# Fitting a minibinder to a methyltransferase surface, side chain by side chain

How do you cover exposed hydrophobic side chains when there are acidic residues right beside them? That is the problem at this site on the methylated-DNA--protein-cysteine methyltransferase from Candidatus Marinimicrobia. A helix carrying both kinds of residue lies next to a loop and a largely nonpolar strand.

Target: MTMTMTMTIHYSGLETIVGPMFVATHDAGVCALQFGANAEEDLVYYLAKTYRSAAIIPDQSGKNAETIKQLKEYFAGTRRTFELELAPVGTAFQRKVWSTLGTIPYGETRSYADVAALTGNPKACRAVGNANNKNPISVIIPCHRVIAADGTLGGYGGGEKFKMMLLNHECARYKT

Starting binder, 66 residues: MSAEARFELDAQRLVRRKVDQRSRDPEIRRRAAESGDLDAPFDEVQPISEEEFRALLREARAELRR

The predicted pose of the binder on its target:
């Protein structure tokens, strides 16, 4: 007799100041967050690529209820710290960067060099930037709080726009 | 399992079949023709872009909605 084990990932959506947002959770914790016009499709795409043979379904039993509650509180301005179990998939270096991002307080920023130093490799700025861009759980892991050393956001386009929106929400200081 | 969850799983399975049918590997195409329920991730057989995936998912949902 052969048993097949399939991981189930539950996703839920909400409306936010950065547009539609979708979050996903499995037994080990919150594993993905996407936002923007195509958030649901982009979330399913990420999950399908990352989790082999997972059943990716709409949440039917409140698996994301606490996460959604905390996100609503964050966007309402009444929550500054997330208290959630997180299960981001990444290399050991990526997970070190992401855990370091989680230490940046609400309304504060750090440079890429600051984060590199905090990970124990002060010369790894570019690698930190790459890991920051690969953050699978945006907002909750606060990749938006990392900015250029001169205080500018750097970059261009829609990604920078959303970074500005989140920093403005937090009343964080940065240069335009 | 709810009807909504079943619908989304069916849509994802249909996307997987459509992706496999496009493969240059004849063994993958043969498996897709024989079954619509494959366990392998999309990228193992033929990588697709985010944009291609979006289009296929929307197509699959439309087909199943009827």
């Amino acid at each position: 007799m052969t048993m097949t084990m399939t991981m189930t990932i539950h996703y839920s959506g909400l409306e936010t100041i950065v547009g539609p947002m979708f979050v996903a959770t499995h037994d080990a914790g919150v594993c993905a967050l996407q936002f923007g016009a195509n958030a649901e499709e982009d979330l399913v795409y990420y999950l399908a690529k990352t989790y082999r043979s997972a059943a990716i379904i709409p949440d039917q039993s409140g698996k994301n209820a606490e996460t959604i509650k905390q996100l609503k509180e964050y966007f309402a301005g009444t929550r500054r710290t997330f208290e959630l179990e997180l299960a981001p998939v990444g290399t050991a270096f990526q997970r070190k960067v992401w855990s370091t991002l989680g230490t940046i307080p609400y309304g504060e920023t750090r440079s890429y060099a600051d984060v590199a130093a905090l990970t124990g490799n002060p010369k790894a700025c570019r690698a930190v930037g790459n890991a920051n861009n690969k953050n699978p759980i945006s907002v909750i892991i606060p990749c938006h709080r990392v900015i250029a050393a001169d205080g500018t956001l750097g970059g261009y386009g829609g990604g920078e726009k959303f970074k500005m929106m989140l920093l403005n929400h937090e009343c964080a200081r940065y240069k335009t | 399992m709810s009807a909504e969850a079943r619908f989304e799983l069916d849509a994802q399975r249909l996307v997987r079949r459509k992706v496999d049918q496009r493969s240059r590997d004849p063994e993958i195409r043969r498996r897709a023709a024989e079954s619509g329920d494959l366990d392998a991730p999309f990228d193992e057989v033929q990588p697709i872009s985010e944009e291609e995936f979006r289009a296929l998912l929307r197509e699959a949902r439309a087909e199943l909605r009827r």

Nothing here is measured in a lab: the structures and the effect of each replacement are computed predictions. Each candidate is made from, and compared with, the best binder so far, which I call the template.

## E50P

E50P, in the binder's third helix, is predicted to improve binding and enters the template. Glu50 lies against target Tyr45, but also near the like charge of target Asp42. Proline keeps the tyrosine contact without that charge, which probably explains the gain.

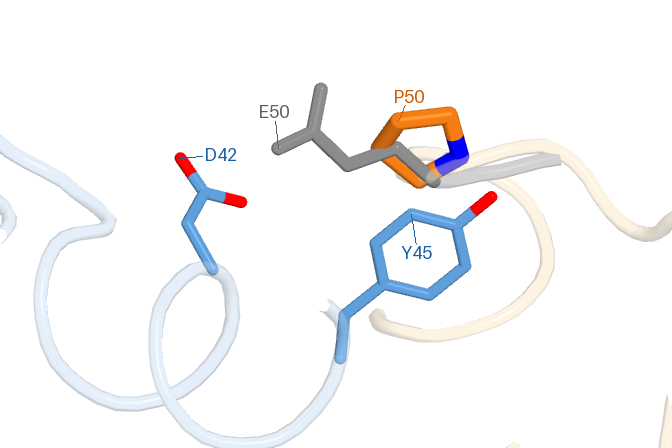
E50P beside target Asp42 and Tyr45, with the old side chain gray, the new one orange and target residues blue. These views use one predicted model apiece and draw its polar contacts as dashes; a bond that most other predictions lack is treated as absent in the text.

## L9A

L9A, in the first helix, is predicted to impair binding severely. Leu9 covers target Ala55 and Ile57, whereas the alanine candidate cannot be placed reliably. A methyl group is presumably too short to shield that strand.

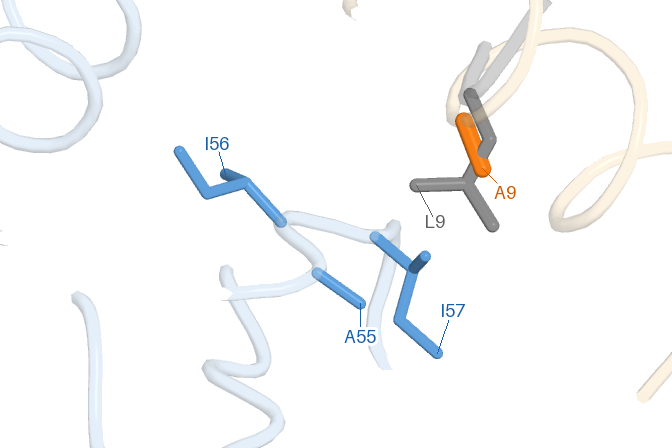
L9A with target Ala55, Ile56 and Ile57.

## P41Q

The loop replacement P41Q is predicted to impair binding. Pro41 grazes target Arg52, glutamine grazes target Thr91 instead, and binder Gln46 gains contact with target Tyr45. These shifts explain little, though proline may help hold the loop's shape.

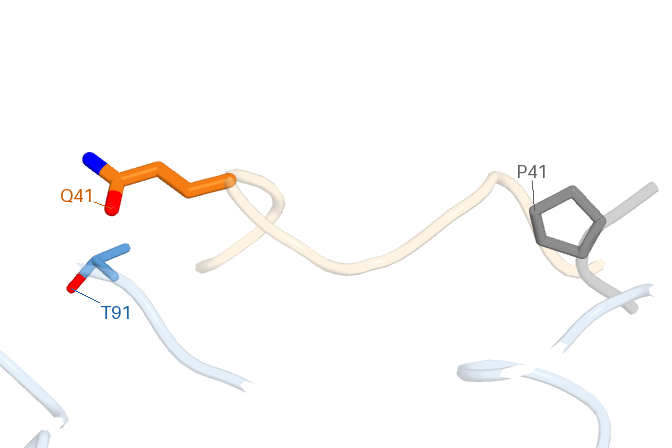
P41Q near target Thr91, with the old binder overlaid on the new pose.

## F53L

With F53L, in the third helix, predicted binding is sharply impaired. Phe53 rests against target Val44 and Tyr45, and leucine yields no trustworthy complex. The patch seems to need the ring's broad face as well as its hydrophobicity.

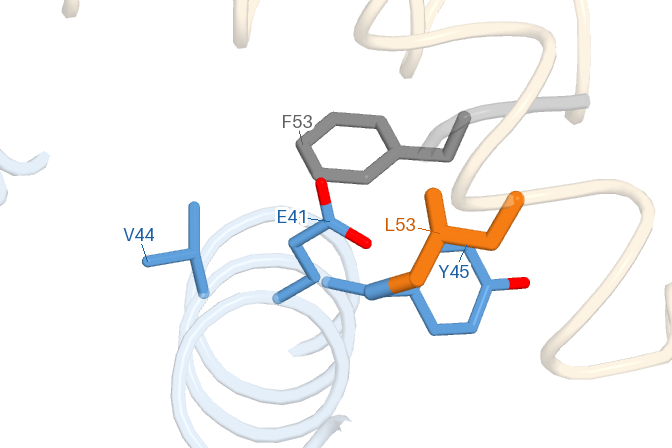
F53L with target Glu41, Val44 and Tyr45.

## V45L

V45L is predicted to improve binding and is carried forward. Valine at this loop position makes no consistent contact, but the longer leucine reaches target Tyr45 and Ala48, plausibly burying more nonpolar surface. Binder Phe42 also gains contact with target Ser53 and Ala54, including a backbone hydrogen bond to the serine.

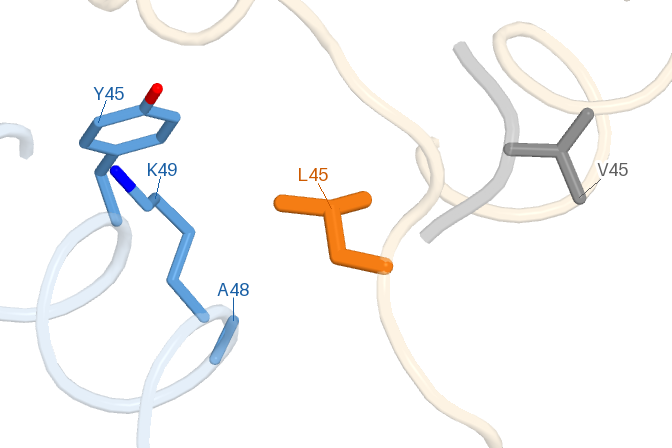
V45L with target Tyr45, Ala48 and Lys49, the old binder overlaid on the new pose.

## Q12R and R58S

Together, Q12R and R58S are predicted to impair binding heavily. In the first helix, Gln12 touches target Val44 and hydrogen-bonds to the backbone of target Ile56. In the third, Arg58 hydrogen-bonds to target Asn38 and forms a salt bridge with target Glu41. The candidate has no dependable placement, and either replacement could be responsible.

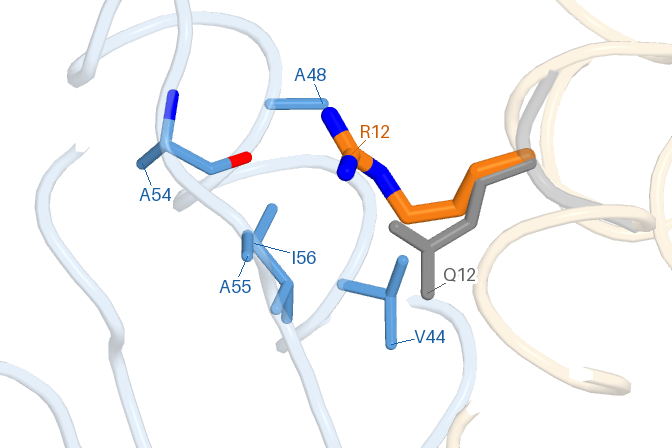
Q12R with target Val44, Ala48, Ala54, Ala55 and Ile56, overlaid on the earlier design's pose.

## D43E

D43E leaves predicted binding essentially unchanged, so the template stays. This loop acid goes from brushing target Ser53 to brushing target Arg52, while binder Phe42 loses target Ala54. Neither acid appears to engage much.

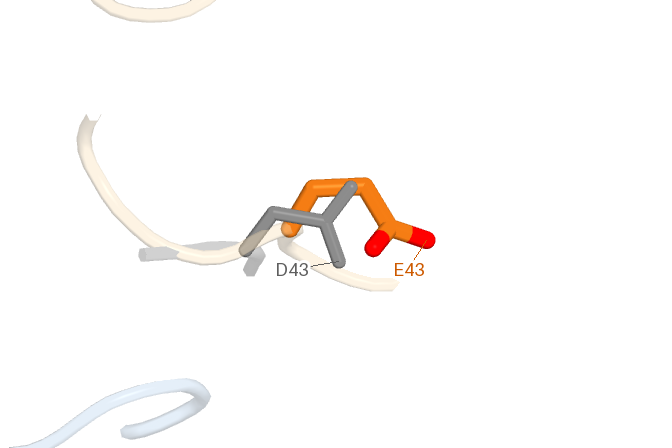
D43E, with no target residue close enough to draw.

## F42R and R54Q

A large impairment of binding is predicted for F42R with R54Q. Loop residue Phe42 lies along target Ser53, Ala54 and Ala55, with backbone hydrogen bonding to the serine. Arg54, in the third helix, touches target Asn38 and Glu41 and pairs with target Asp42. No reliable complex emerges, and losing the ring cannot be separated from losing the salt bridge.

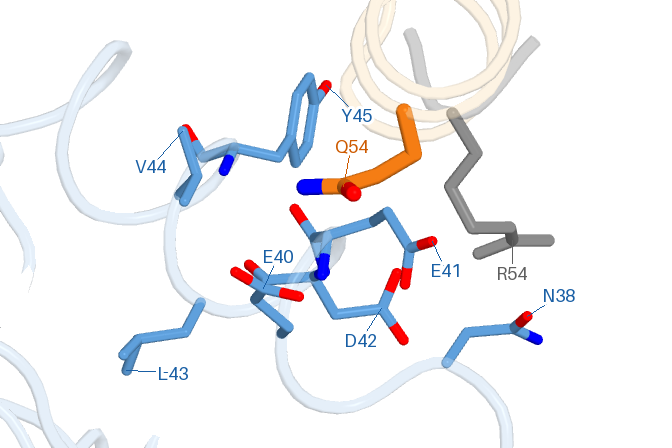
R54Q with target Asn38 and Glu40 through Tyr45, overlaid on the earlier design's pose.

## D20M

D20M, in the first helix, makes no appreciable difference to predicted binding and is not kept. Neither residue engages the target consistently. Binder Phe42 loses contacts with target Ser53 and Ala54, suggesting that these can loosen at little cost.

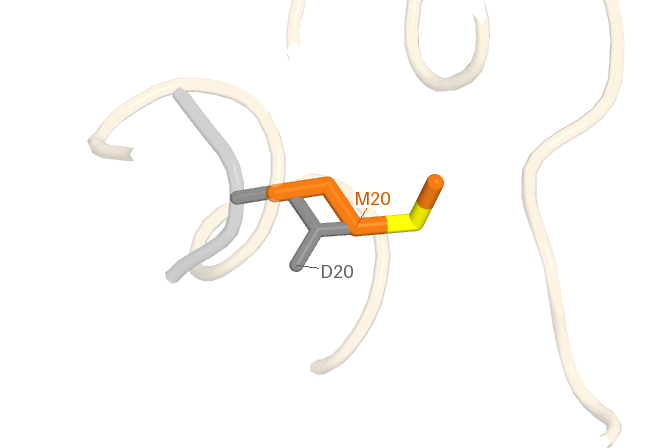
D20M, with no target residue within drawing range.

## Q21L and I48V

Q21L with I48V is predicted to improve binding, and both join the template. Position 21, in the first helix, has no lasting target contact before or after. Loop position 48 keeps its backbone hydrogen bond to target Tyr45, and binder Phe42 loses target Ala54. The contacts do not account for the gain.

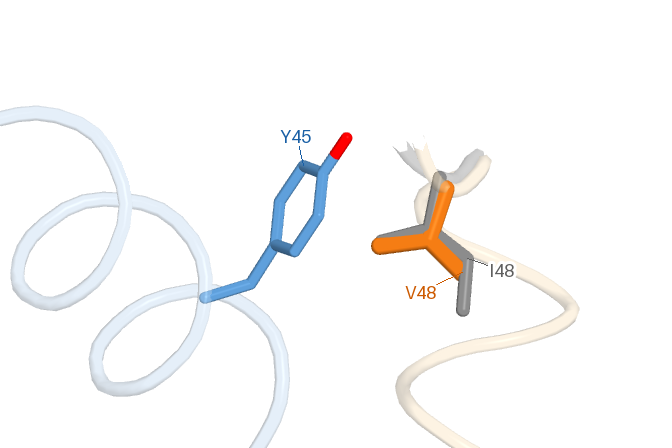
I48V beside target Tyr45.

## L9H and F42L

Combining L9H and F42L is predicted to impair binding. The more polar histidine gives up Leu9's hold on target Ala55 and Ile57. Leu42 only skims target Ala54, where Phe42 makes a backbone hydrogen bond to target Ser53. The result fits a need for nonpolar bulk at position 9, but either replacement may contribute.

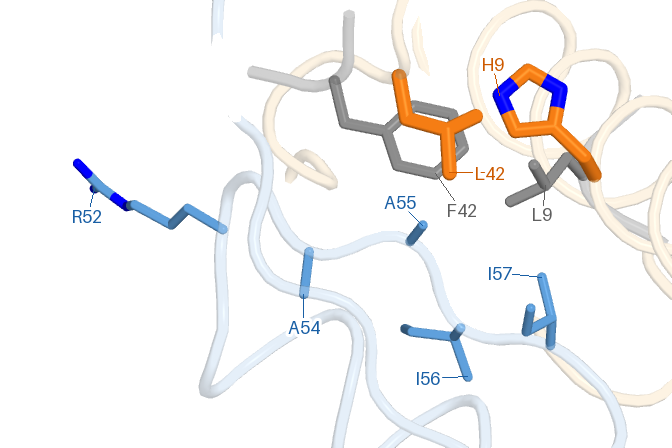
F42L and L9H with target Arg52, Ala54, Ala55, Ile56 and Ile57.

## L56Q

L56Q, in the third helix, is predicted to impair binding drastically. Leu56 has no regular target contact, yet the glutamine candidate cannot be positioned with confidence. My guess is that leucine supports the binder's own fold.

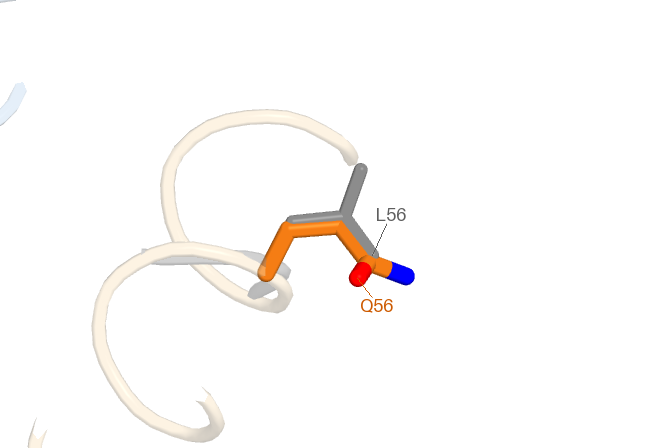
L56Q, with no target residue near enough to show.

## Q12I and S49L

Predicted binding is impaired by Q12I with S49L. Isoleucine touches target Val44 and Ile56, but cannot make glutamine's hydrogen bond to the Ile56 backbone. Loop position 49 just grazes target Tyr45 either way. Binder Glu44, Leu45 and Phe53 gain contact with target Arg52, Lys49 and Ala48, respectively. The lost hydrogen bond may outweigh these gains, though S49L could also be at fault.

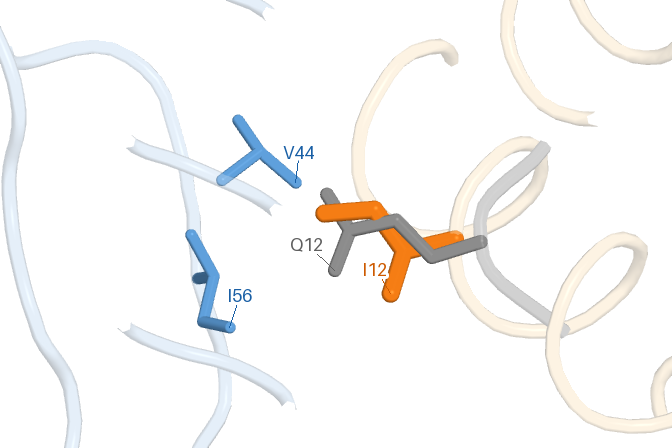
Q12I with target Val44 and Ile56.

## E8R and Q12R

E8R plus Q12R, both in the first helix, is predicted to impair binding greatly. Glu8 touches target Pro58 and sits near target Glu40, so reversing its charge looks reasonable, but no credible complex results. Both candidates carrying Arg12 behave this way, hinting that it is too bulky for glutamine's spot between target Val44 and Ile56. Neither tests it alone.

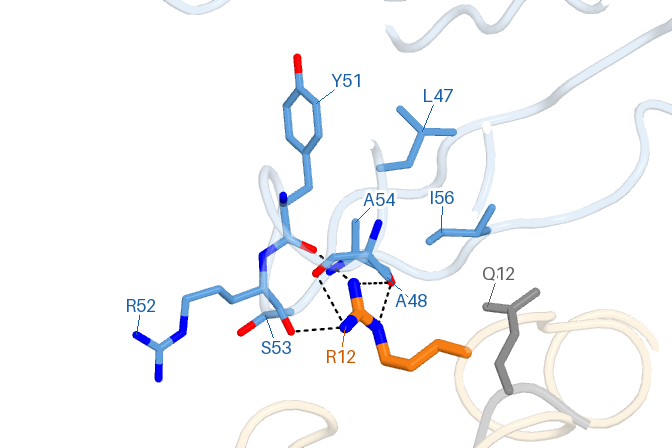
Q12R with target Leu47, Ala48, Tyr51, Arg52, Ser53, Ala54 and Ile56.

## S2M

For S2M, near the binder's N-terminus, the prediction is strongly impaired binding. Serine and methionine both merely brush target Gln60. Binder Leu45 loses target Tyr45, but the contacts offer no clear reason for so large an effect.

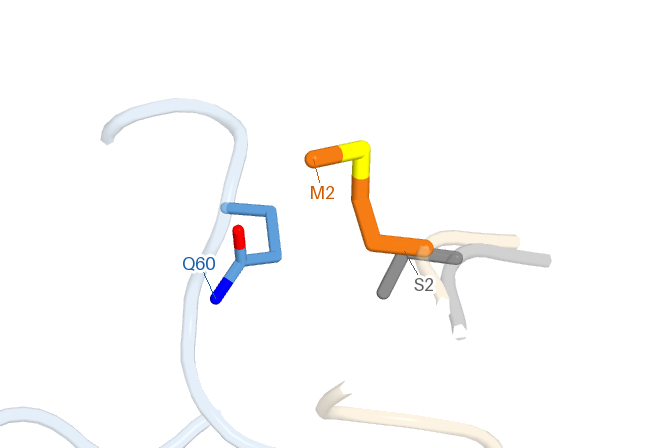
S2M beside target Gln60.

## E8A and R24S

E8A with R24S is predicted to improve binding, and the pair becomes part of the template. Ala8 keeps the contact with target Pro58 without placing an acid near target Glu40. Loop position 24 has no persistent contact in either form. Binder Phe42 gains a hydrogen bond between its backbone and that of target Ser53, and binder Leu45 reaches target Lys49. Relief of repulsion is a likely cause, although R24S may share the credit.

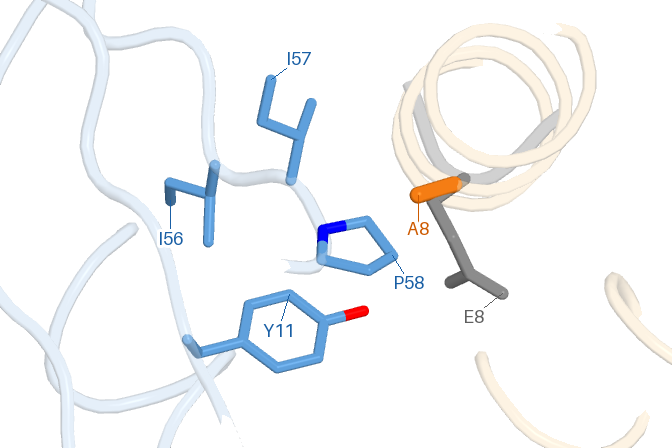
E8A with target Tyr11, Ile56, Ile57 and Pro58.

## A5I and D43E

A5I together with D43E is predicted to impair binding. In the first helix, Ala5 touches target Ile57, and isoleucine extends to target Gln60 as well. Position 43 again trades a light touch on target Ser53 for one on Arg52. Binder Phe42 loses its hydrogen bonds to target Ser53, and binder Leu45 loses target Lys49. Since D43E alone is neutral on an earlier template, I suspect the bulkier isoleucine shifts the fit.

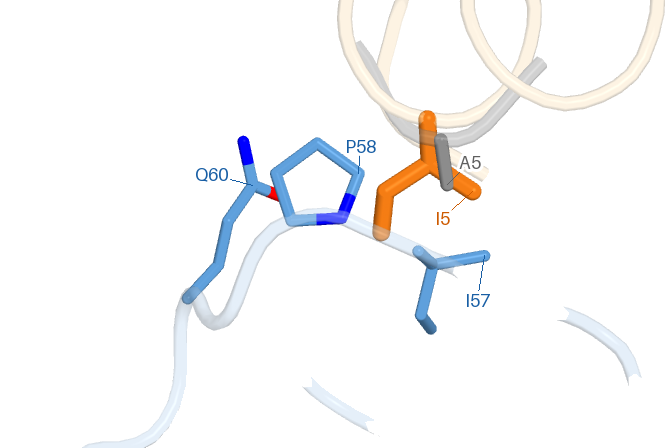
A5I with target Ile57, Pro58 and Gln60.

## What this target wants

The best design carries E8A, Q21L, R24S, V45L, I48V and E50P. It is predicted to bind far better than the starting binder, with a confidently modelled interface.

Final binder: MSAEARFALDAQRLVRRKVDLRSSDPEIRRRAAESGDLDAPFDELQPVSPEEFRALLREARAELRR

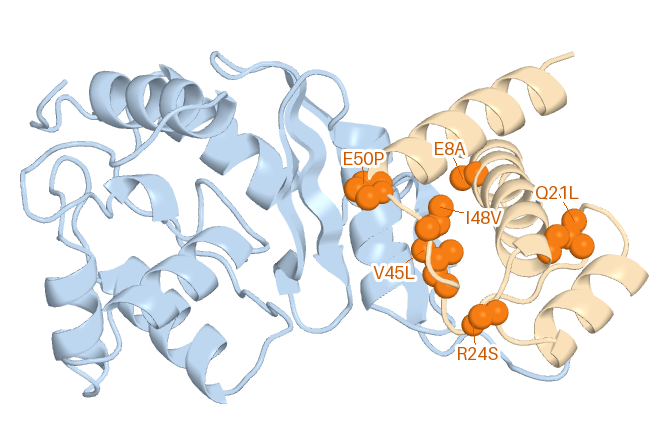
The final complex, with the target pale blue, the binder pale orange and side chains that differ from the start as orange spheres.

The predictions favor nonpolar cover in two places. Binder Leu9 lies over target Ala55 and Ile57, with small residues at 5 and 8 alongside. Binder Phe53 covers target Val44 and Tyr45, with Leu45 and Pro50 also against the tyrosine. Near these patches, the predictions favor keeping binder Gln12, which bonds to the target Ile56 backbone, and Phe42, beside target Ser53, although neither is replaced alone.

Facing the target's acidic Glu40, Glu41 and Asp42, the favored design retains salt bridges from Arg54, Arg58 and Arg61, whose individual value is untested. The predictions argue against acids at binder positions 8 and 50, smaller side chains at 9 and 53, and probably extra bulk at 5 or arginine at 12. They also favor leaving binder Ser2, Pro41 and Leu56 in place, despite how little these touch the target.